Researcher: One arginine stands out on this target: it lies in a strand next to a lysine, with greasy residues close by. The target is a colicin E3-like ribonuclease domain-containing protein from bacteria. The binder is an 81-residue minibinder.
Target sequence: MAGKPIPHPSILDEFEKLGARDGVQRWRSHGGKRLYEWDALHGEVEVYDRRGNHLGALDPHTGDLIKTARKGRRIDV
Starting binder: MSFEEYFKREIRKLRRYHRAGRYREGKRLAKEVRKEFKKGEDRMDDEYEAMFWRYEDLEDLVLARLKEEERRKRKKKKKKQ

Backbone model:
């Protein structure tokens, strides 16, 4: 239930907020090329391509890559 | 300096420019960083590819903000004249 809050400021601040999907907040990049989700459990930003394929996880403050893509990890777009 | 260290630093710098509203400086930085990505393009692995899309999304945002800022300045100038 409780999870890590989205930090303020974060890399998500300027992206278009799409709202929750299955209880997970989602954003879209300005060019529409990527989808971003807040991972409240780990305090990380999960990134997916336009088709929902996982691309990796980013530090919400710096945008540094924390984790690379996990094969087979997907979201519904 | 490794490719990874270089890009991590430049991505943070680009984000800092964006947050400060220094979009013209961000555009100049983005041009330099894109040149470095092109040099490494043929040596790509998953980590390099991940650095590229992170950079790309931030660049798109900075360029969009710059265009918006330039539009506002032109409209403001026209109103004064």
């Amino acid at each position: 239930m409780a999870g890590k809050p989205i930090p303020h400021p974060s890399i998500l601040d300027e992206f278009e907020k799409l709202g929750a999907r299955d209880g997970v907040q989602r954003w879209r990049s300005h060019g529409g090329k990527r989808l971003y989700e807040w991972d409240a459990l780990h305090g990380e930003v999960e990134v997916y391509d336009r088709r929902g394929n996982h691309l990796g996880a980013l530090d919400p403050h710096t945008g540094d890559l924390i984790k690379t893509a996990r094969k087979g990890r997907r979201i519904d777009v | 300096m490794s490719f990874e260290e270089y890009f991590k630093r430049e991505i943070r710098k680009l984000r800092r420019y964006h947050r400060a509203g220094r979009y013209r400086e961000g555009k100049r930085l983005a041009k330099e960083v894109r040149k470095e990505f092109k040099k490494g393009e043929d040596r790509m692995d998953d980590e390099y590819e991940a650095m590229f899309w992170r950079y790309e999304d931030l660049e798109d945002l900075v360029l969009a903000r710059l265009k918006e800022e330039e539009r506002r300045k032109r409209k403001k100038k026209k109103k004064k004249q």
What holds them together at the outset?

Modeller: That arginine is the target's R34, and two acids on the binder's helix 3, E56 and D57, form salt bridges with it. E56 and D60 also pair with the target's K33. The binder's W53 covers the target's V47, L55 and L58, while its R12 and R54 pair with the target's D64. All of this, structures and binding effects alike, is computed rather than measured, and could be wrong.

Researcher: Take E56K first, on helix 3. Better, worse or tie?

Modeller: Worse, and by a large margin, in the predictions. The template's E56 packs on the target's K33 and forms salt bridges with K33 and R34. The variant gives no pose reliable enough to read, but a lysine there would probably repel those two bases. The template stays.

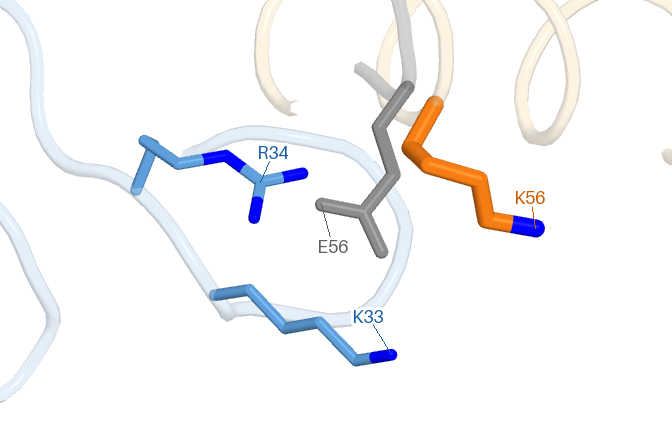
Close-up of E56K, with the old side chain in gray, the new one in orange and the target's K33 and R34 in blue. Dashes in these pictures mark polar contacts in a single prediction; the discussion ignores those that don't recur across predictions.

Researcher: Next, R12Y/R19Q/D57E, two edits on helix 1 and one on helix 3. What is the expected affinity change?

Modeller: A decrease, of plain size. In the template, R12 pairs with the target's D64, R19 hydrogen-bonds to the backbone of S10, and D57 holds R34 by a salt bridge and Y36 by a hydrogen bond. The new contacts can't be trusted. Tyrosine can't replace R12's charge, which may contribute, but the three edits can't be separated. The template is unchanged.

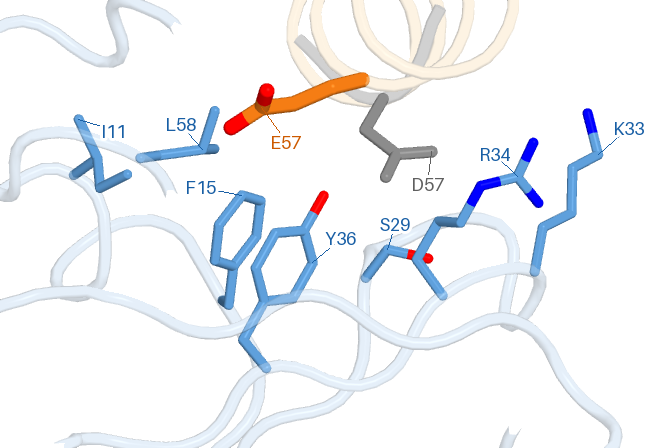
Close-up of D57E, with the target's S29, K33, R34 and Y36 among the residues drawn.

Researcher: And E56D/L61F/R65E, all on helix 3? Which way does binding move?

Modeller: Sharply downward, by prediction. E56 was pairing with the target's K33 and R34, L61 was packing on E14 and H30, and R65 had a salt bridge with E14. R65E would set an acid facing E14, a likely source of repulsion, though the blame can't be assigned among the three. No dependable pose comes out, and the template holds.

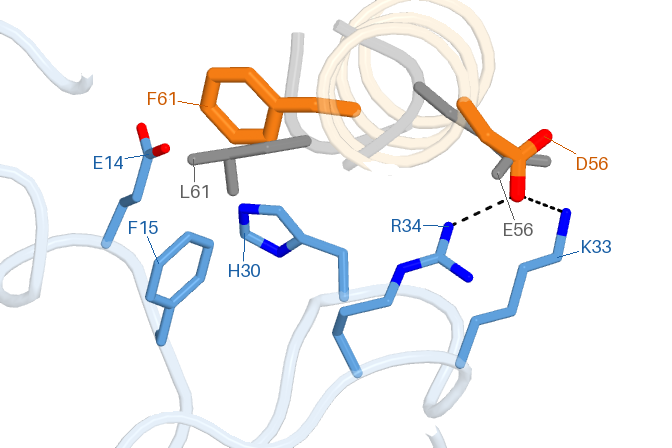
Close-up of E56D and L61F, with the target's E14, F15, H30, K33 and R34.

Researcher: How does K8E/W53L/R54S alter the way the binder recognises the target?

Modeller: Recognition is predicted to worsen greatly. K8 packs on the target's D64, and R54 forms a salt bridge with the same residue. W53 covers R34, V47, L55 and L58. The candidate removes two positive charges near D64 and adds a negative one, which probably hurts. Its pose is too uncertain to show what L53 does, so the template remains.

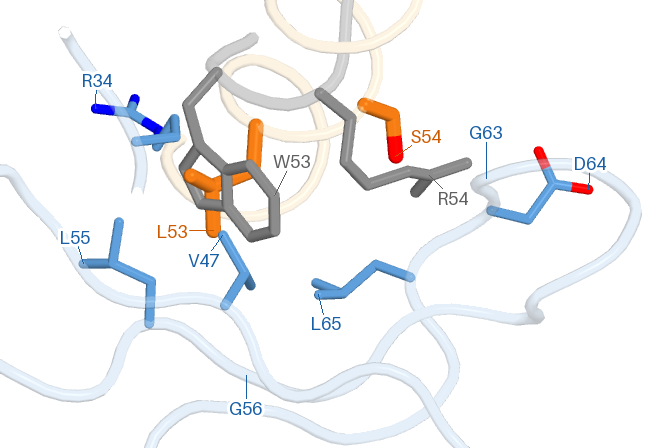
Close-up of W53L and R54S, with the target's R34, V47, L55, G63 and D64 among the residues drawn.

Researcher: Try W53M/R54Q/R65K. Better, worse or tie?

Modeller: A tie, as predicted. M53 keeps the target's R34 and L55 but gives up V47 and L58. Q54 loses the salt bridge with D64, yet still packs on L58 and hydrogen-bonds to the backbone of G63. K65 has no lasting contact where R65 paired with E14. The contacts that survive may offset those lost. The template is not replaced.

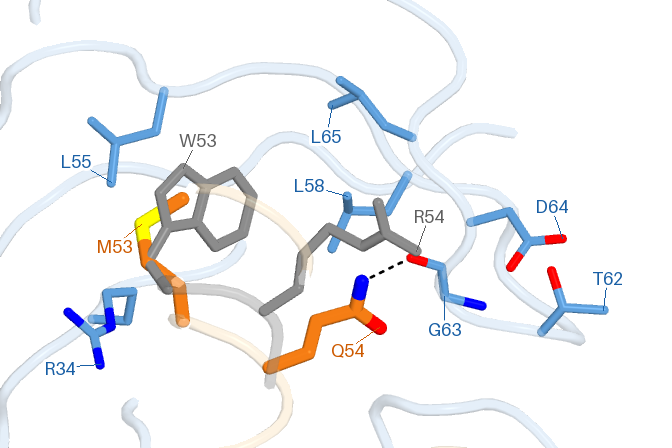
Close-up of R54Q and W53M, with the target's R34, L55, L58, G63 and D64 among the residues drawn.

Researcher: Now W53A by itself. What affinity change is expected?

Modeller: A large increase. A53 touches only the target's R34, so the gain doesn't come from its own contacts. Elsewhere, the binder's R15 now hydrogen-bonds to the backbone of H61, E47 packs on L65 and E49 on L55. R54 loses its bonds to G63 and D64, and H18 loses E14. Perhaps the bulky tryptophan was crowding the interface. W53A becomes the template.

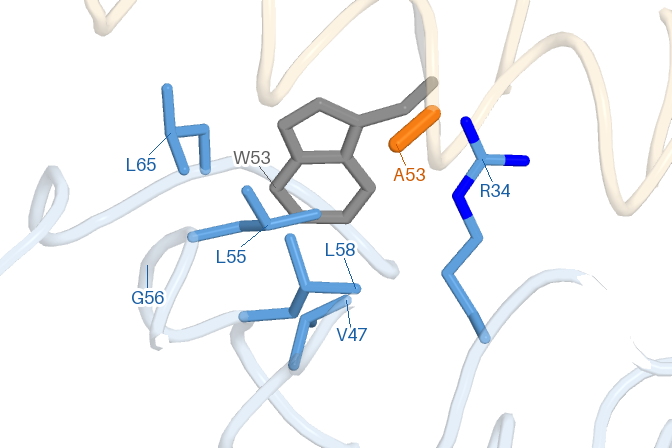
Close-up of W53A, with the target's R34, V47, L55, G56, L58 and L65.

Researcher: On that new template, L61F alone. Which direction does binding take?

Modeller: Strongly downward, the predictions say. L61 packs on the target's E14 here, and the variant has no pose worth interpreting. Phenylalanine is larger and may not fit, but the contacts alone don't settle it. The W53A template stays.

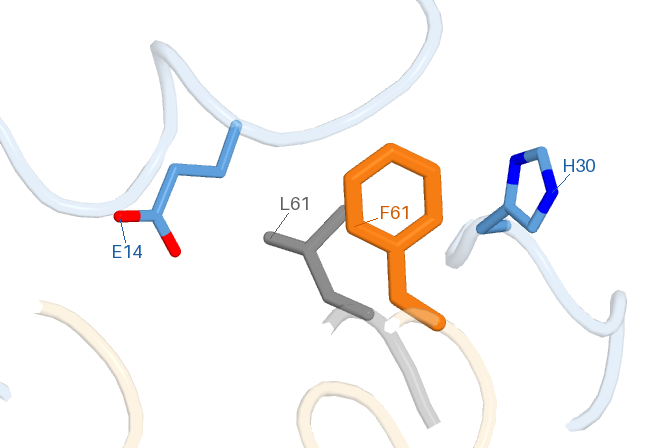
Close-up of L61F, with the target's E14 and H30.

Researcher: What does R54N do to recognition of the target?

Modeller: It is predicted to make it far worse. In this template R54 packs on the target's I11 and L58 and pairs with E14. N54 keeps L58 and gains a hydrogen bond to the backbone of G63, but being neutral it can't replace the salt bridge, which may be part of the cost. The binder's D46 also loses T68, and E47 loses L65. The template is kept.

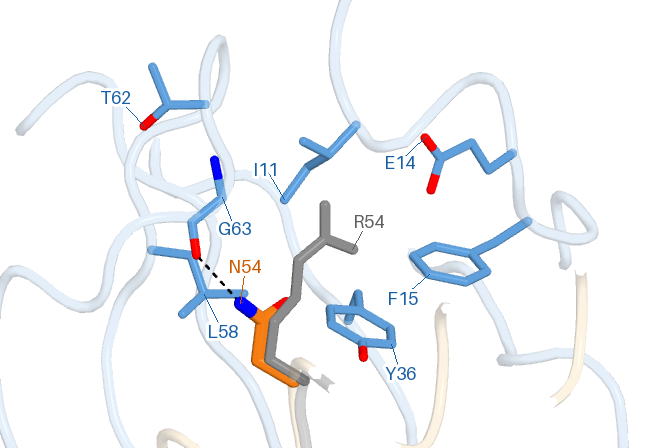
Close-up of R54N, with the target's I11, E14, L58 and G63 among the residues drawn.

Researcher: Back to position 61, with L61V. Better, worse or tie?

Modeller: Worse, again by a wide predicted margin. The leucine's packing on the target's E14 is what is at stake, and the variant's own contacts are unreadable. Valine is smaller than leucine and phenylalanine larger, so the site may be sensitive to size in both directions. W53A remains the template.

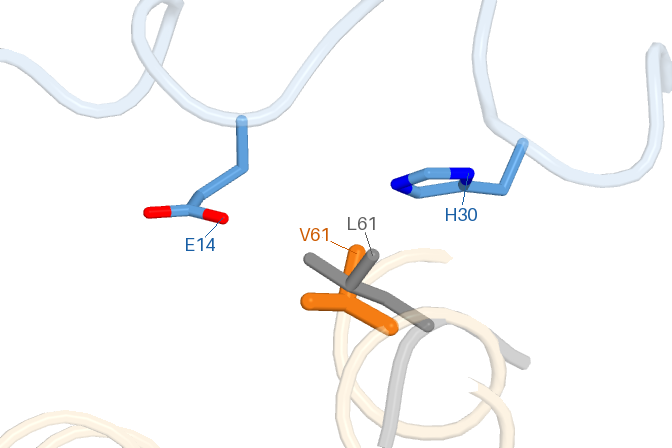
Close-up of L61V, with the target's E14 and H30.

Researcher: What about R19L/R54G/E56D? What is the expected affinity change?

Modeller: A large decrease. R19 only grazes the target's P9 in this template, but R54 pairs with E14, and E56 with K33 and R34. Glycine has no side chain to do R54's work, a plausible part of the loss. The candidate lacks a trustworthy pose, and the edits can't be told apart. No change of template.

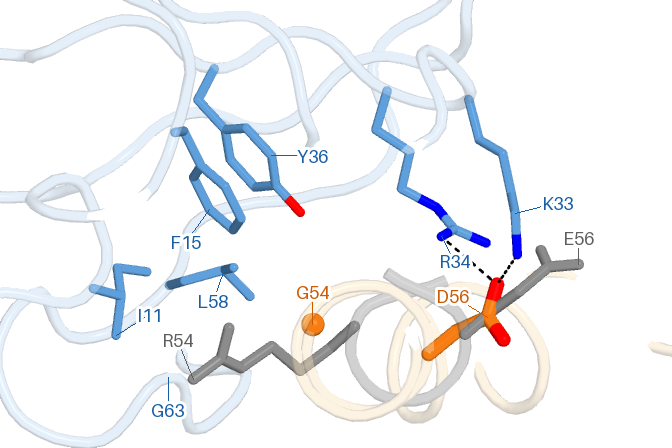
Close-up of R54G and E56D, with the target's I11, K33, R34, L58 and G63 among the residues drawn.

Researcher: And R15L/E56Y/L61H? Upward, downward or no change?

Modeller: Far downward, by prediction. R15 packs on the target's I11, pairs with E14 and hydrogen-bonds to the backbone of H61. E56 pairs with K33 and R34, and L61 packs on E14. Leucine and tyrosine carry no charge, so those salt bridges could not form, which probably matters. How much each edit costs is unknown, and the template stands.

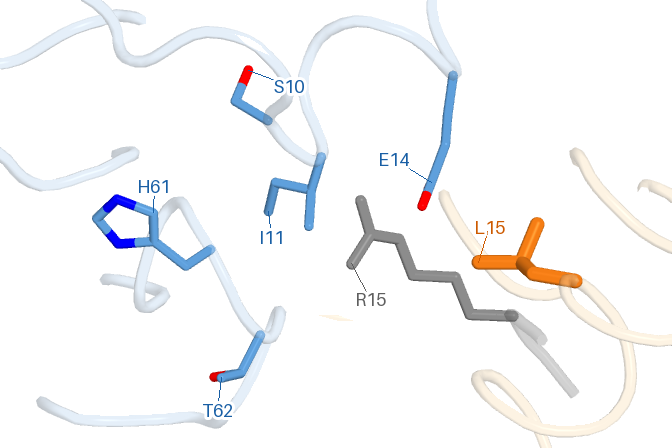
Close-up of R15L, laid onto the earlier design's pose, with the target's S10, I11, E14, H61 and T62.

Researcher: Consider E47K/A50I/R54N, all on helix 3. How does recognition change?

Modeller: It is predicted to improve. A50 packed only on the target's L65, whereas I50 reaches V47, L55, G56, L58 and L65. K47 keeps L65 and adds T68. N54 holds L58 and the backbone of G63. On helix 1, R15 loses its salt bridge with E14, but H18 gains a hydrogen bond there. Isoleucine's larger nonpolar surface suits those greasy residues and may help. Since R54N alone looked harmful, its partners seem to outweigh it, though which one does so is unresolved. This candidate is the new template.

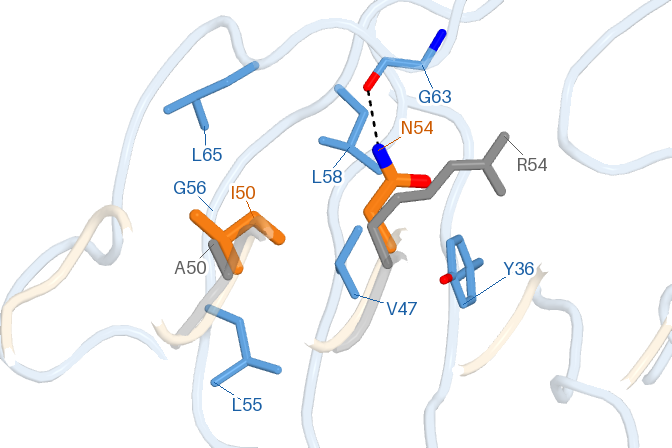
Close-up of R54N and A50I, with the target's V47, L55, L58, G63 and L65 among the residues drawn.

Researcher: Does L61F fare differently on this template? Better, worse or tie?

Modeller: Worse, and heavily so in the predictions. L61 now packs on the target's E14 and F15, and the phenylalanine again leaves no solid pose. Its extra size remains a possible reason. The template is retained.

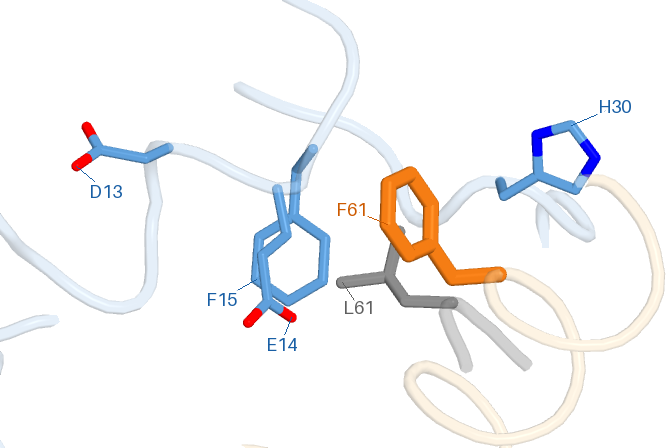
Close-up of L61F, with the target's D13, E14, F15 and H30.

Researcher: D46P, also on helix 3. What affinity change is expected?

Modeller: A large decrease. D46 packs on the target's T68, a modest contact that hardly accounts for such a drop. Proline often disturbs helices, so the damage may lie in the binder's own shape, but with no believable pose that is a guess. The template carries on.

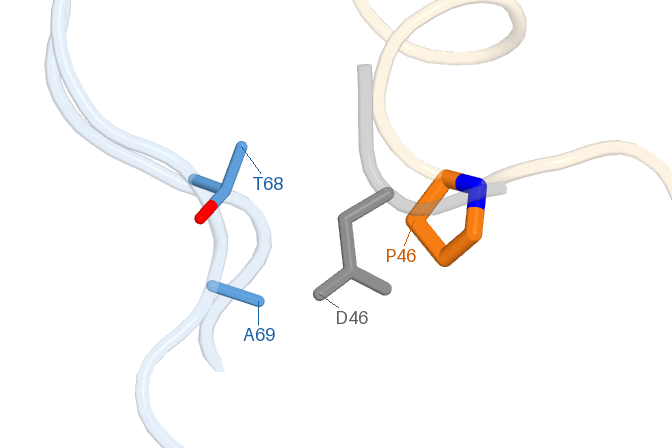
Close-up of D46P, with the target's T68 and A69.

Researcher: Then R12Q/D60G/L61F. Which way does binding go?

Modeller: Steeply downward, as predicted. R12 packs on the target's T62 and pairs with D64, D60 packs on H30 and pairs with K33, and L61 packs on E14 and F15. Both salt bridges would lose their charged partner on the binder, a likely cost. But L61F alone already did badly on this template, so the other two can't be judged. The template stays.

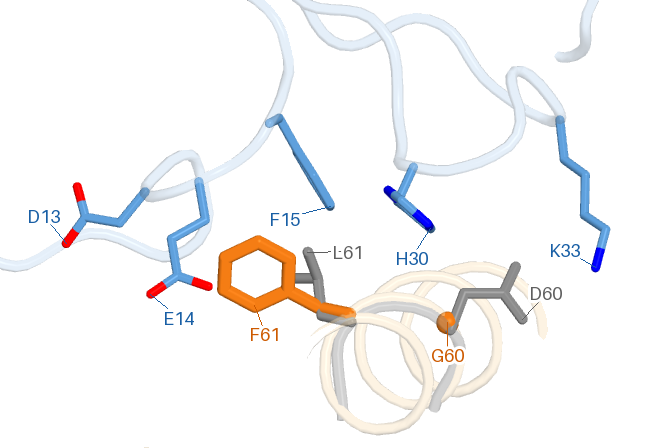
Close-up of L61F and D60G, laid onto the earlier design's pose, with the target's D13, E14, F15, H30 and K33.

Researcher: E5Q, on helix 1. How does it alter recognition?

Modeller: Recognition is predicted to stay about the same. Neither E5 nor Q5 has a lasting contact with the target, which fits. The one listed difference is that the binder's E49 no longer sits close to the like-charged D49 of the target. The template is not replaced.

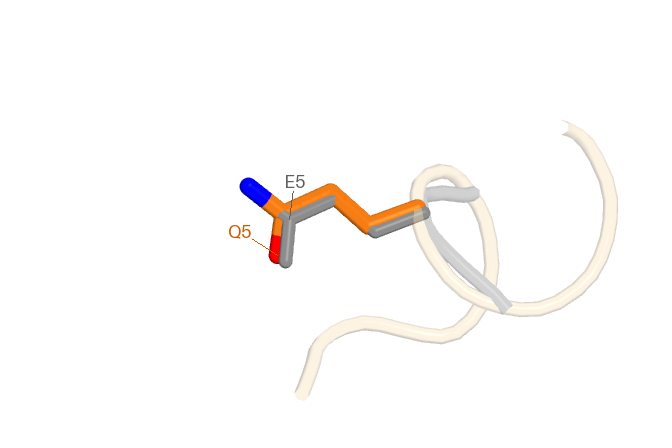
Close-up of E5Q, where no target residue is near enough to be drawn.

Researcher: And R34I, in the binder's helix 2, not the target's R34. Better, worse or tie?

Modeller: Far worse, according to the predictions. The binder's R34 has no steady contact with the target, so the interface doesn't explain the result, and the variant's pose is unreliable. The template is unchanged.

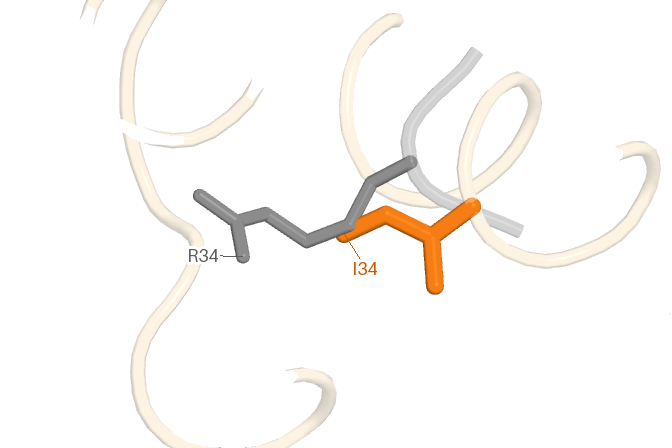
Close-up of the binder's R34I, where no target residue is near enough to be drawn.

Researcher: So which design ends up best?

Modeller: The one carrying E47K/A50I/W53A/R54N, predicted to bind far better than the start.
Final binder: MSFEEYFKREIRKLRRYHRAGRYREGKRLAKEVRKEFKKGEDRMDDKYEIMFANYEDLEDLVLARLKEEERRKRKKKKKKQ

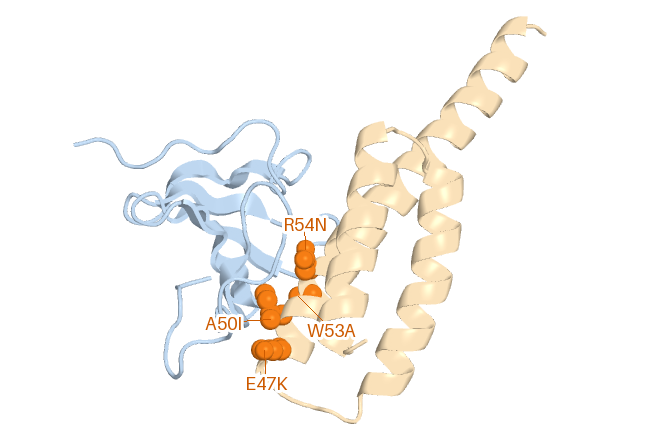
The whole final complex, target in pale blue and binder in pale orange, with the side chains that differ from the start as orange spheres.

Researcher: What does this target want from a binder?

Modeller: The predictions favor acids facing the target's K33 and R34. E56, D57 and D60 fill that role, and E56K, tested alone, argues against a base at 56. The evidence on D57 and D60 comes only from combined edits.

Over the target's V47, L55, L58 and L65, they favor a nonpolar side chain at 50, where isoleucine arrived with two other edits, and a small one at 53. Alanine beat tryptophan there on its own, while methionine, in company, merely tied.

Around the target's E14 and D64, bases look suitable: K8, R12 and R65, with R15 and R19 reaching loop backbone. None was tested alone, and R65K sat within a tie. Position 54 depends on its surroundings: asparagine looked poor alone but acceptable beside K47 and I50.

Leucine is the safest choice at 61, since phenylalanine and valine each failed alone in the predictions. Avoid proline at 46, and leave the binder's R34 in place even though it doesn't touch the target. E5 seems free to change to glutamine.